Engineer: How does a helical minibinder cover a site where greasy strand residues lie among charged side chains that prefer water? The target is a DUF6265 domain-containing protein from Sphingomonadaceae.

Target sequence: MRIIILGLAGLLSASPLAAADSPESPRWMTGAWEQNRPEGQWADEYWTPPRGGLMIGAARIGKGDKAVVFEHMRIIRRDDGTLVFLAQPFGRPAVEFPTVDAGSTMIEFANPAHDYPQRIRYWREGDRLKARISRMDGSQAEEWDYGPMGGATPAQARPR

Starting binder: DEEIEEEVEEIFDEVMSEVMRALLALFRADEQGADKEEKDEIWEKLYDAVERRIEELPPEDYAEAREELREILAELRQLRAELEAMQ

Predicted complex (target, then binder):
Amino acid sequence: MRIIILGLAGLLSASPLAAADSPESPRWMTGAWEQNRPEGQWADEYWTPPRGGLMIGAARIGKGDKAVVFEHMRIIRRDDGTLVFLAQPFGRPAVEFPTVDAGSTMIEFANPAHDYPQRIRYWREGDRLKARISRMDGSQAEEWDYGPMGGATPAQARPR
Amino acid sequence: DEEIEEEVEEIFDEVMSEVMRALLALFRADEQGADKEEKDEIWEKLYDAVERRIEELPPEDYAEAREELREILAELRQLRAELEAMQ
């Protein structure tokens, strides 16, 4: 028998901090997503699966044949195990939003020092990907209700 | 020089956050059936916010940043014209 086992209860090899404090990368965000709204407004968003501690995303908002907003995004795993959302609206330098809450189909990121948004939340409802941004107190919220790109539409609507 | 560049980056980040918020508000207003006067007010508040940032910057050390902010205003006016032409 190994002396280590006898001398140690020391089978204290557990490192709960790293495992418990490291949320899963949100693989459930992976895909191409779209929302069409009245008056020709639309939004879409794309996410790669997590690989090598990195998810790459992009989003657009527009009306008719004109894209009005674009954003590049990343979700990265830091060396300490935390996940951080990097937002680059209009190609600006990245703003960092560390994870503040996470579940199996929900994740929220926040940066109280940023002007707007300060909170970024994603979650799944069935086949939908939902997103919300707001200030820390929940004010000035904007929401998206994405379906799979090219997926089923409501019975009375058609994609634009 | 480095200190000025950091200030300028912060100001542009703040301006672009204001632009993002205003554009989202415009799309929400459209979805809610807002009339032209309501949408005009959103545009004018955005212009005023950017113009205020230009006026707060000392002209001697920030001439390039002030010109870039004026270019942002011109782009916003062009975007507004394009969106209104879709009506």

Analyst: Its first and third helices face that surface. All structures and outcomes here are computed predictions, not assay measurements. Swaps are in the binder, and each mutant is built on and compared with the best design so far.

Engineer: D30 and E31 form salt bridges with target K63 and R37. Would D30Y/E31Q lose grip?

Analyst: Yes, its predicted grip loosens greatly, and no reliable pose emerges. Removing both negative charges probably leaves this basic patch without partners.

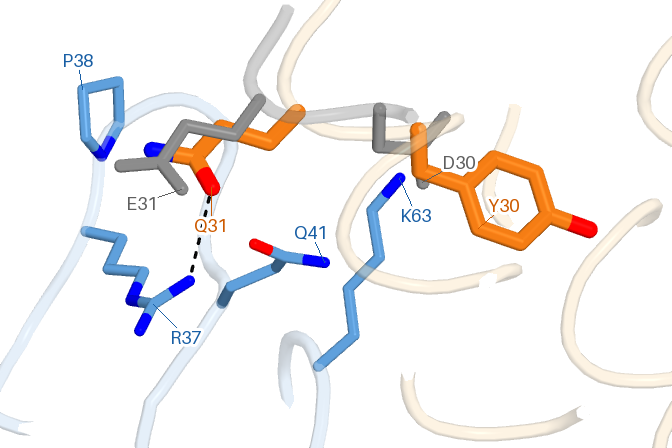
D30Y/E31Q near target R37 and K63, with old side chains gray, new ones orange and target residues blue. Each close-up shows one of several predicted models, with close polar atoms joined by dashes; only those that persist from model to model count as bonds in the text.

Engineer: L24 rests against target E142 and W144. Is L24W/D30G, which also replaces K63's partner, a poorer binder?

Analyst: Yes, it is predicted to be poorer. W24 additionally reaches target Y116, P117 and I133, but glycine loses the salt bridge and may loosen the helix, so tryptophan cannot be judged alone.

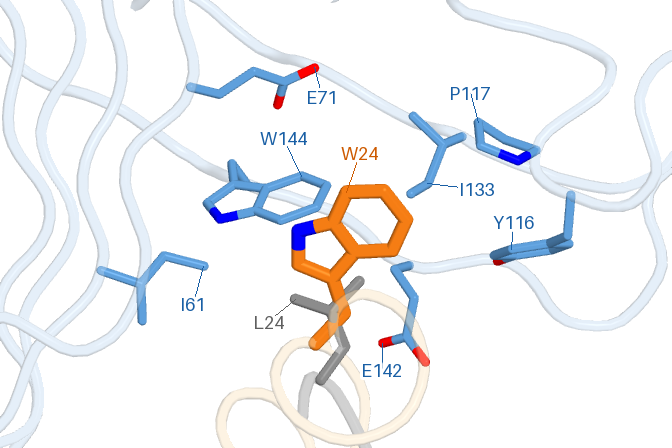
L24W among target Y116, I133 and W144.

Engineer: L23 lies against target V68 and V69, and E82 pairs with K66. Is L23M/E82D likely to strengthen binding?

Analyst: No, the prediction is weaker binding. D82 keeps the salt bridge, while M23 loses V68, suggesting that leucine's branched shape fits better.

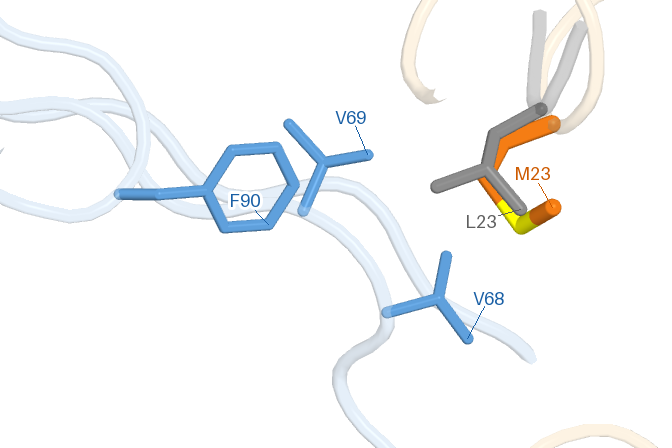
L23M beside target V68, V69 and F90.

Engineer: F27 covers target Q41, I61, G62, K63 and V68. Would L24R/F27N loosen the hold?

Analyst: Yes, in the model it does. R24 gains a salt bridge to E142, but N27 retains only Q41 and I61. Polar groups probably suit this greasy stretch poorly.

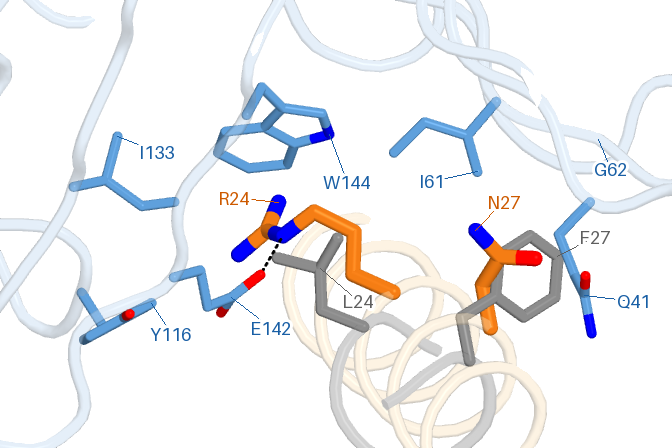
L24R/F27N near target Q41, I61 and E142.

Engineer: A25 only grazes target E142, beside L24's contact. Is L24I/A25L a poorer binder?

Analyst: Yes, by prediction. I24 adds target I61 and L25 contributes little, while hydrogen bonds to Y116 and Q41 disappear. Isoleucine's branch near the backbone may shift the helix.

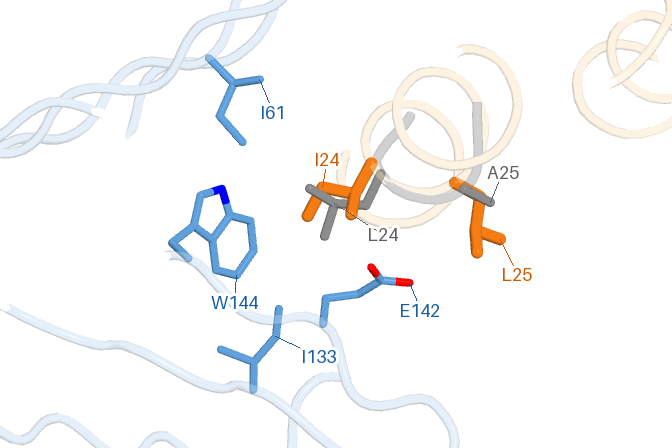
L24I/A25L near target I61, E142 and W144.

Engineer: D13 pairs with target R92, and R28 with E142. Is D13Y/R28H likely to strengthen binding?

Analyst: No, computed binding is far weaker, with no dependable pose. Losing salt bridges at both ends of the interface is a plausible cause, though neither swap is isolated.

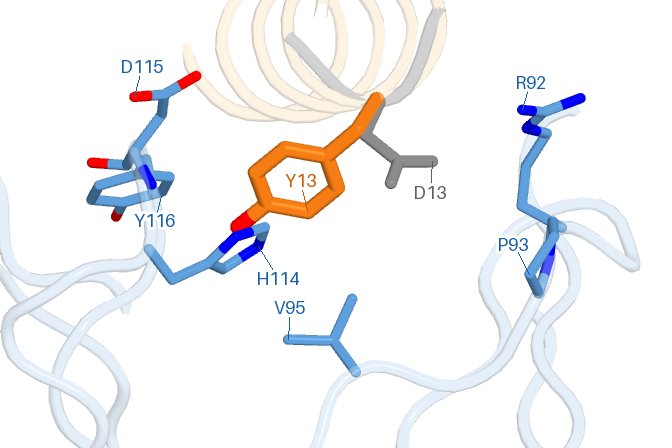
D13Y laid onto the earlier design's pose, near target R92 and Y116.

Engineer: R21 touches target Y116 and hydrogen-bonds to Q140. Would R21V/F27N, again replacing the ring over I61, lose grip?

Analyst: Yes, the modelled grip loosens. V21 keeps only Y116, and N27 hardly reaches Q41 or I61. Both mutants with N27 suffer, hinting that this position needs a hydrophobic side chain.

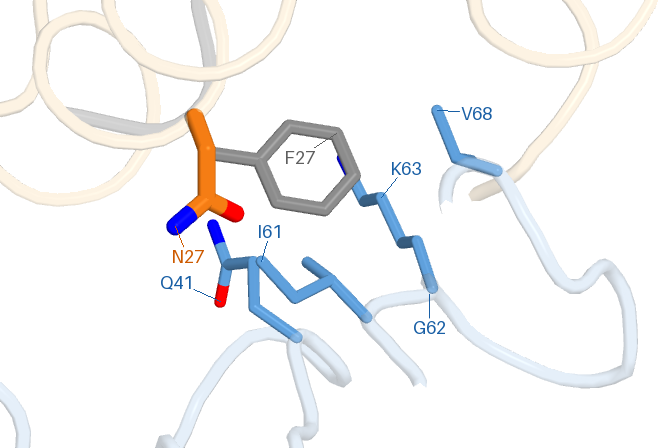
F27N near target Q41, I61 and V68.

Engineer: F12 leans on target R92, and A25 skims E142. Is F12L/A25P a poorer binder?

Analyst: Yes, it is expected to be. L12 nearly loses R92, and P25 still just brushes E142. Proline lacks the backbone NH that a helix needs and may distort it.

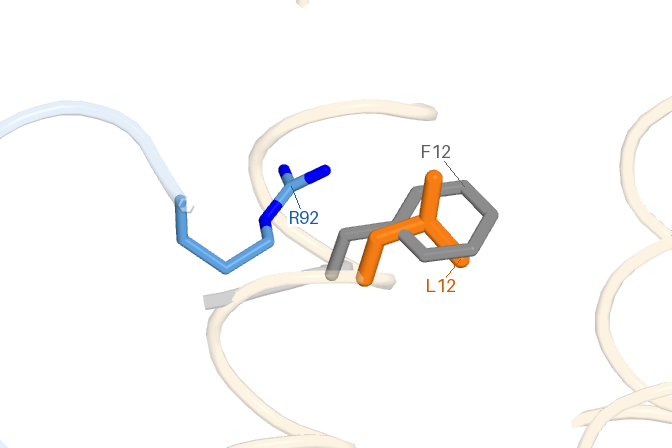
F12L beside target R92.

Engineer: L23 sits on the target's valines, while L83 grazes K63 and V68. Is L23R/L83H likely to strengthen binding?

Analyst: No, predicted binding falls sharply, and the pose is uncertain. Burying arginine's charge against valines is probably costly, though H83 may contribute.

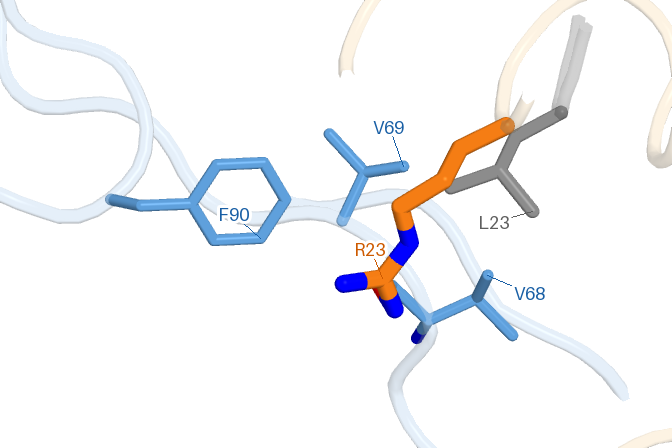
L23R near target V68, V69 and F90.

Engineer: E9 pairs with target R92, and F27 spans Q41 to V68. Would E9A/F27Y lose grip?

Analyst: Yes, its computed grip slackens. A9 makes no lasting contact. Y27 hydrogen-bonds to target Q35 but leaves G62, K63 and V68, so the hydroxyl may draw the ring away from useful packing.

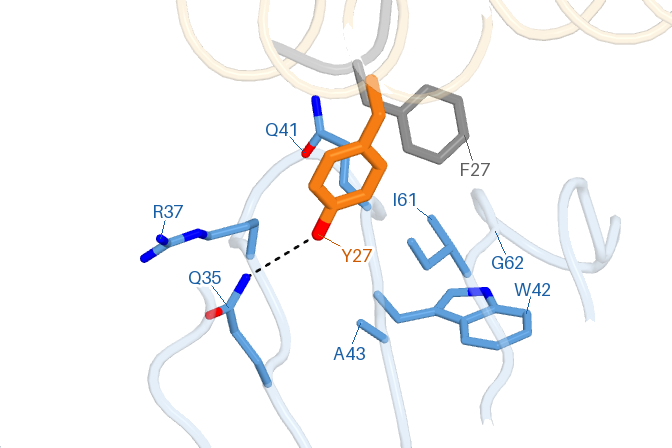
F27Y near target Q35, Q41 and I61.

Engineer: L79 contacts target K66 and V68. Is E9M/L79R, also replacing R92's partner E9, a poorer binder?

Analyst: Yes, the model rates it poorer. M9 only brushes target P93. R79 hydrogen-bonds to V68's backbone, but the binder's E82 loses its bridge to K66, perhaps because the added positive charge competes with that lysine.

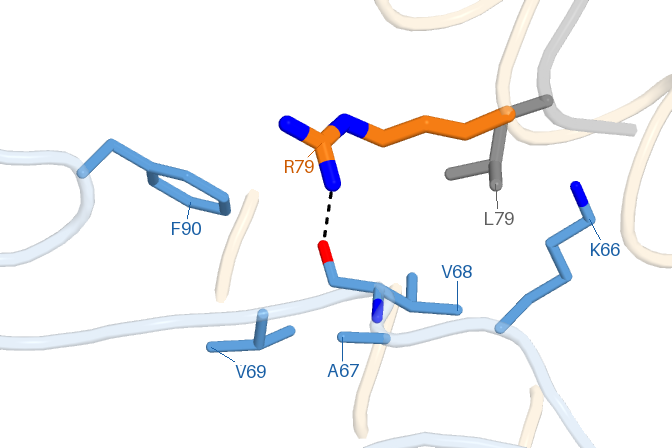
L79R near target K66 and V68.

Engineer: F12 touches target R92, and L24 touches E142 and W144. Is F12M/L24F likely to strengthen binding?

Analyst: Yes, stronger binding is predicted, and this becomes the best design so far. M12 keeps R92, while F24 adds target I61, Y116 and I133. The ring plausibly fills this hydrophobic hollow better than leucine, although M12 may share the credit.

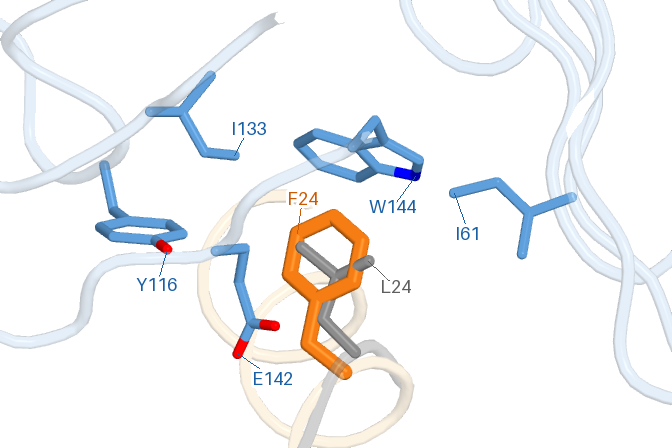
L24F among target I61, Y116, I133 and W144.

Engineer: D30 and E82 pair with target K63 and K66. Would D30E/E82D lose grip?

Analyst: No, predicted grip stays about the same, so neither swap is kept. Both bridges survive, and E30 hydrogen-bonds to target Q41. Flexible lysines can probably accommodate these length changes.

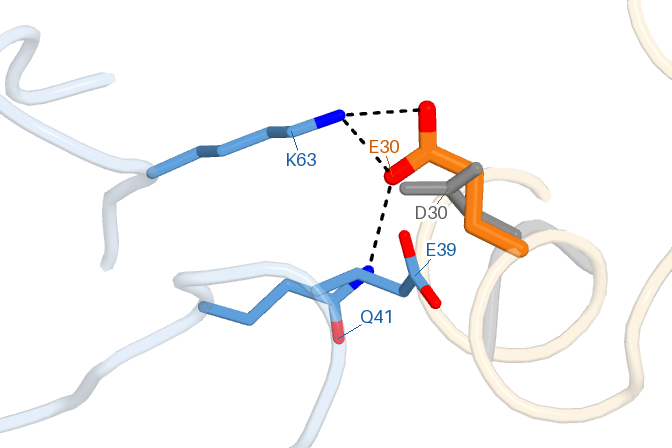
D30E near target Q41 and K63.

Engineer: M20 lies on target V69 and F90, and F24 occupies the hollow. Is M20E/F24L a poorer binder?

Analyst: Yes, it is modelled as poorer. E20 keeps those contacts but brings its charge near target E71, while L24 gives up I61, Y116 and I133. Repulsion and lost packing could both contribute.

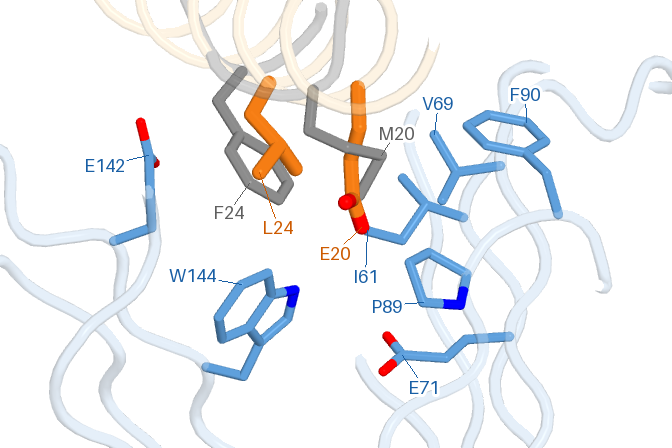
M20E/F24L near target E71, F90 and W144.

Engineer: R21 now touches target Y116 and pairs with D115, close to positive R135. E82 pairs with K66. Is R21I/E82Y likely to strengthen binding?

Analyst: No, the prediction is roughly neutral, and neither is kept. I21 retains Y116, while Y82 lies against K66 and hydrogen-bonds to D65. New contacts and relief from R135 may offset the lost bridges.

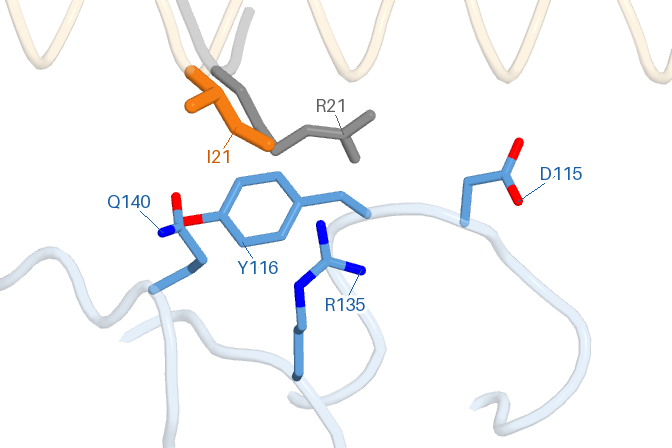
R21I near target D115, Y116 and R135.

Engineer: F27 still covers target Q41, I61, G62, K63 and V68, and E82 pairs with K66. Would F27L/E82D lose grip?

Analyst: No, its predicted grip tightens, making it the best design so far. L27 keeps Q41 and V68, and D82 both packs and pairs with K66. Binder M20 gains target P89, and L23 gains V69 and F90, although E9 and D13 lose R92. Smaller side chains may let the helix settle closer, but the credit cannot be divided.

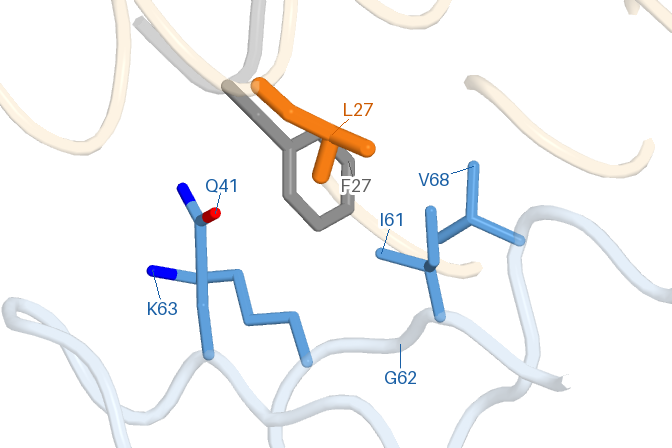
F27L near target Q41, I61 and V68.

Engineer: D30 now hydrogen-bonds to target Q41 and pairs with K63, while D82 holds K66. Is D30E/D82E a poorer binder?

Analyst: Yes, according to the prediction. Both bridges persist, but the Q41 hydrogen bond goes, and binder L23 leaves target F90. Longer acids may fit this arrangement less well, even though E30 was tolerated earlier.

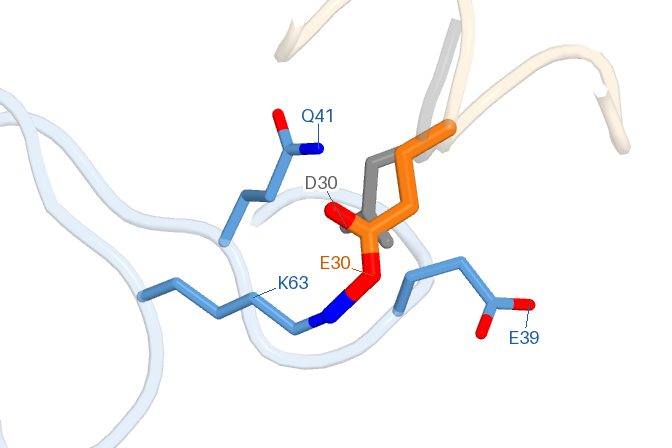
D30E beside target Q41 and K63.

Engineer: E7 and A22 have no persistent target contacts. Is E7R/A22S likely to strengthen binding?

Analyst: No, it is predicted to be about neutral and is not kept. Neither new residue engages the target. Binder R21 and R28 gain hydrogen bonds to target Q140 and A141, with no evident benefit.

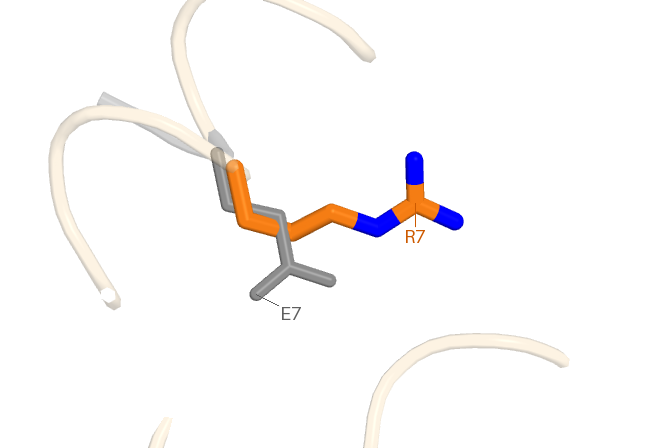
E7R, with no target residue close enough to draw.

Engineer: Which design comes out best overall?

Analyst: F12M/L24F/F27L/E82D, predicted to bind far better than the start, with a confidently modelled interface.

Final binder: DEEIEEEVEEIMDEVMSEVMRALFALLRADEQGADKEEKDEIWEKLYDAVERRIEELPPEDYAEAREELREILAELRQLRADLEAMQ

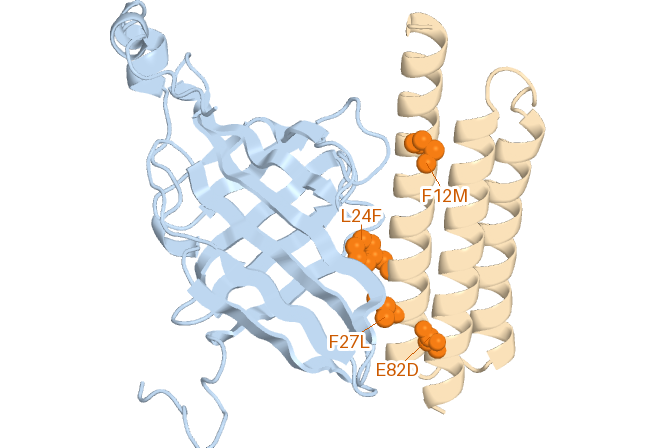
The final complex, with the target pale blue, the binder pale orange and side chains that differ from the start as orange spheres.

Engineer: What does this target want from a binder?

Analyst: The predictions favor a hydrophobic stripe on the first helix. M16, M20 and L23 cover the target's V68, V69, P89 and F90, F24 fills the hollow by I61, Y116, I133 and W144, and L27 meets V68. Small, polar S17 hydrogen-bonds to Y116's backbone. From the third helix, L79, L83 and M86 cover the target's K63 to V68 stretch.

Around that stripe, they favor complementary charges: binder D30, E31, D82 and E68 facing target K63, R37, K66 and R92, and binder R28 facing target E142. The bridges from binder positions 21 and 82 appear replaceable.

They disfavor charged or polar side chains at 20, 23, 24, 27 and 79, proline within the helix, and removing either the 30/31 or the 13/28 charges together. Since every mutant combines swaps, these single-position preferences remain inferences.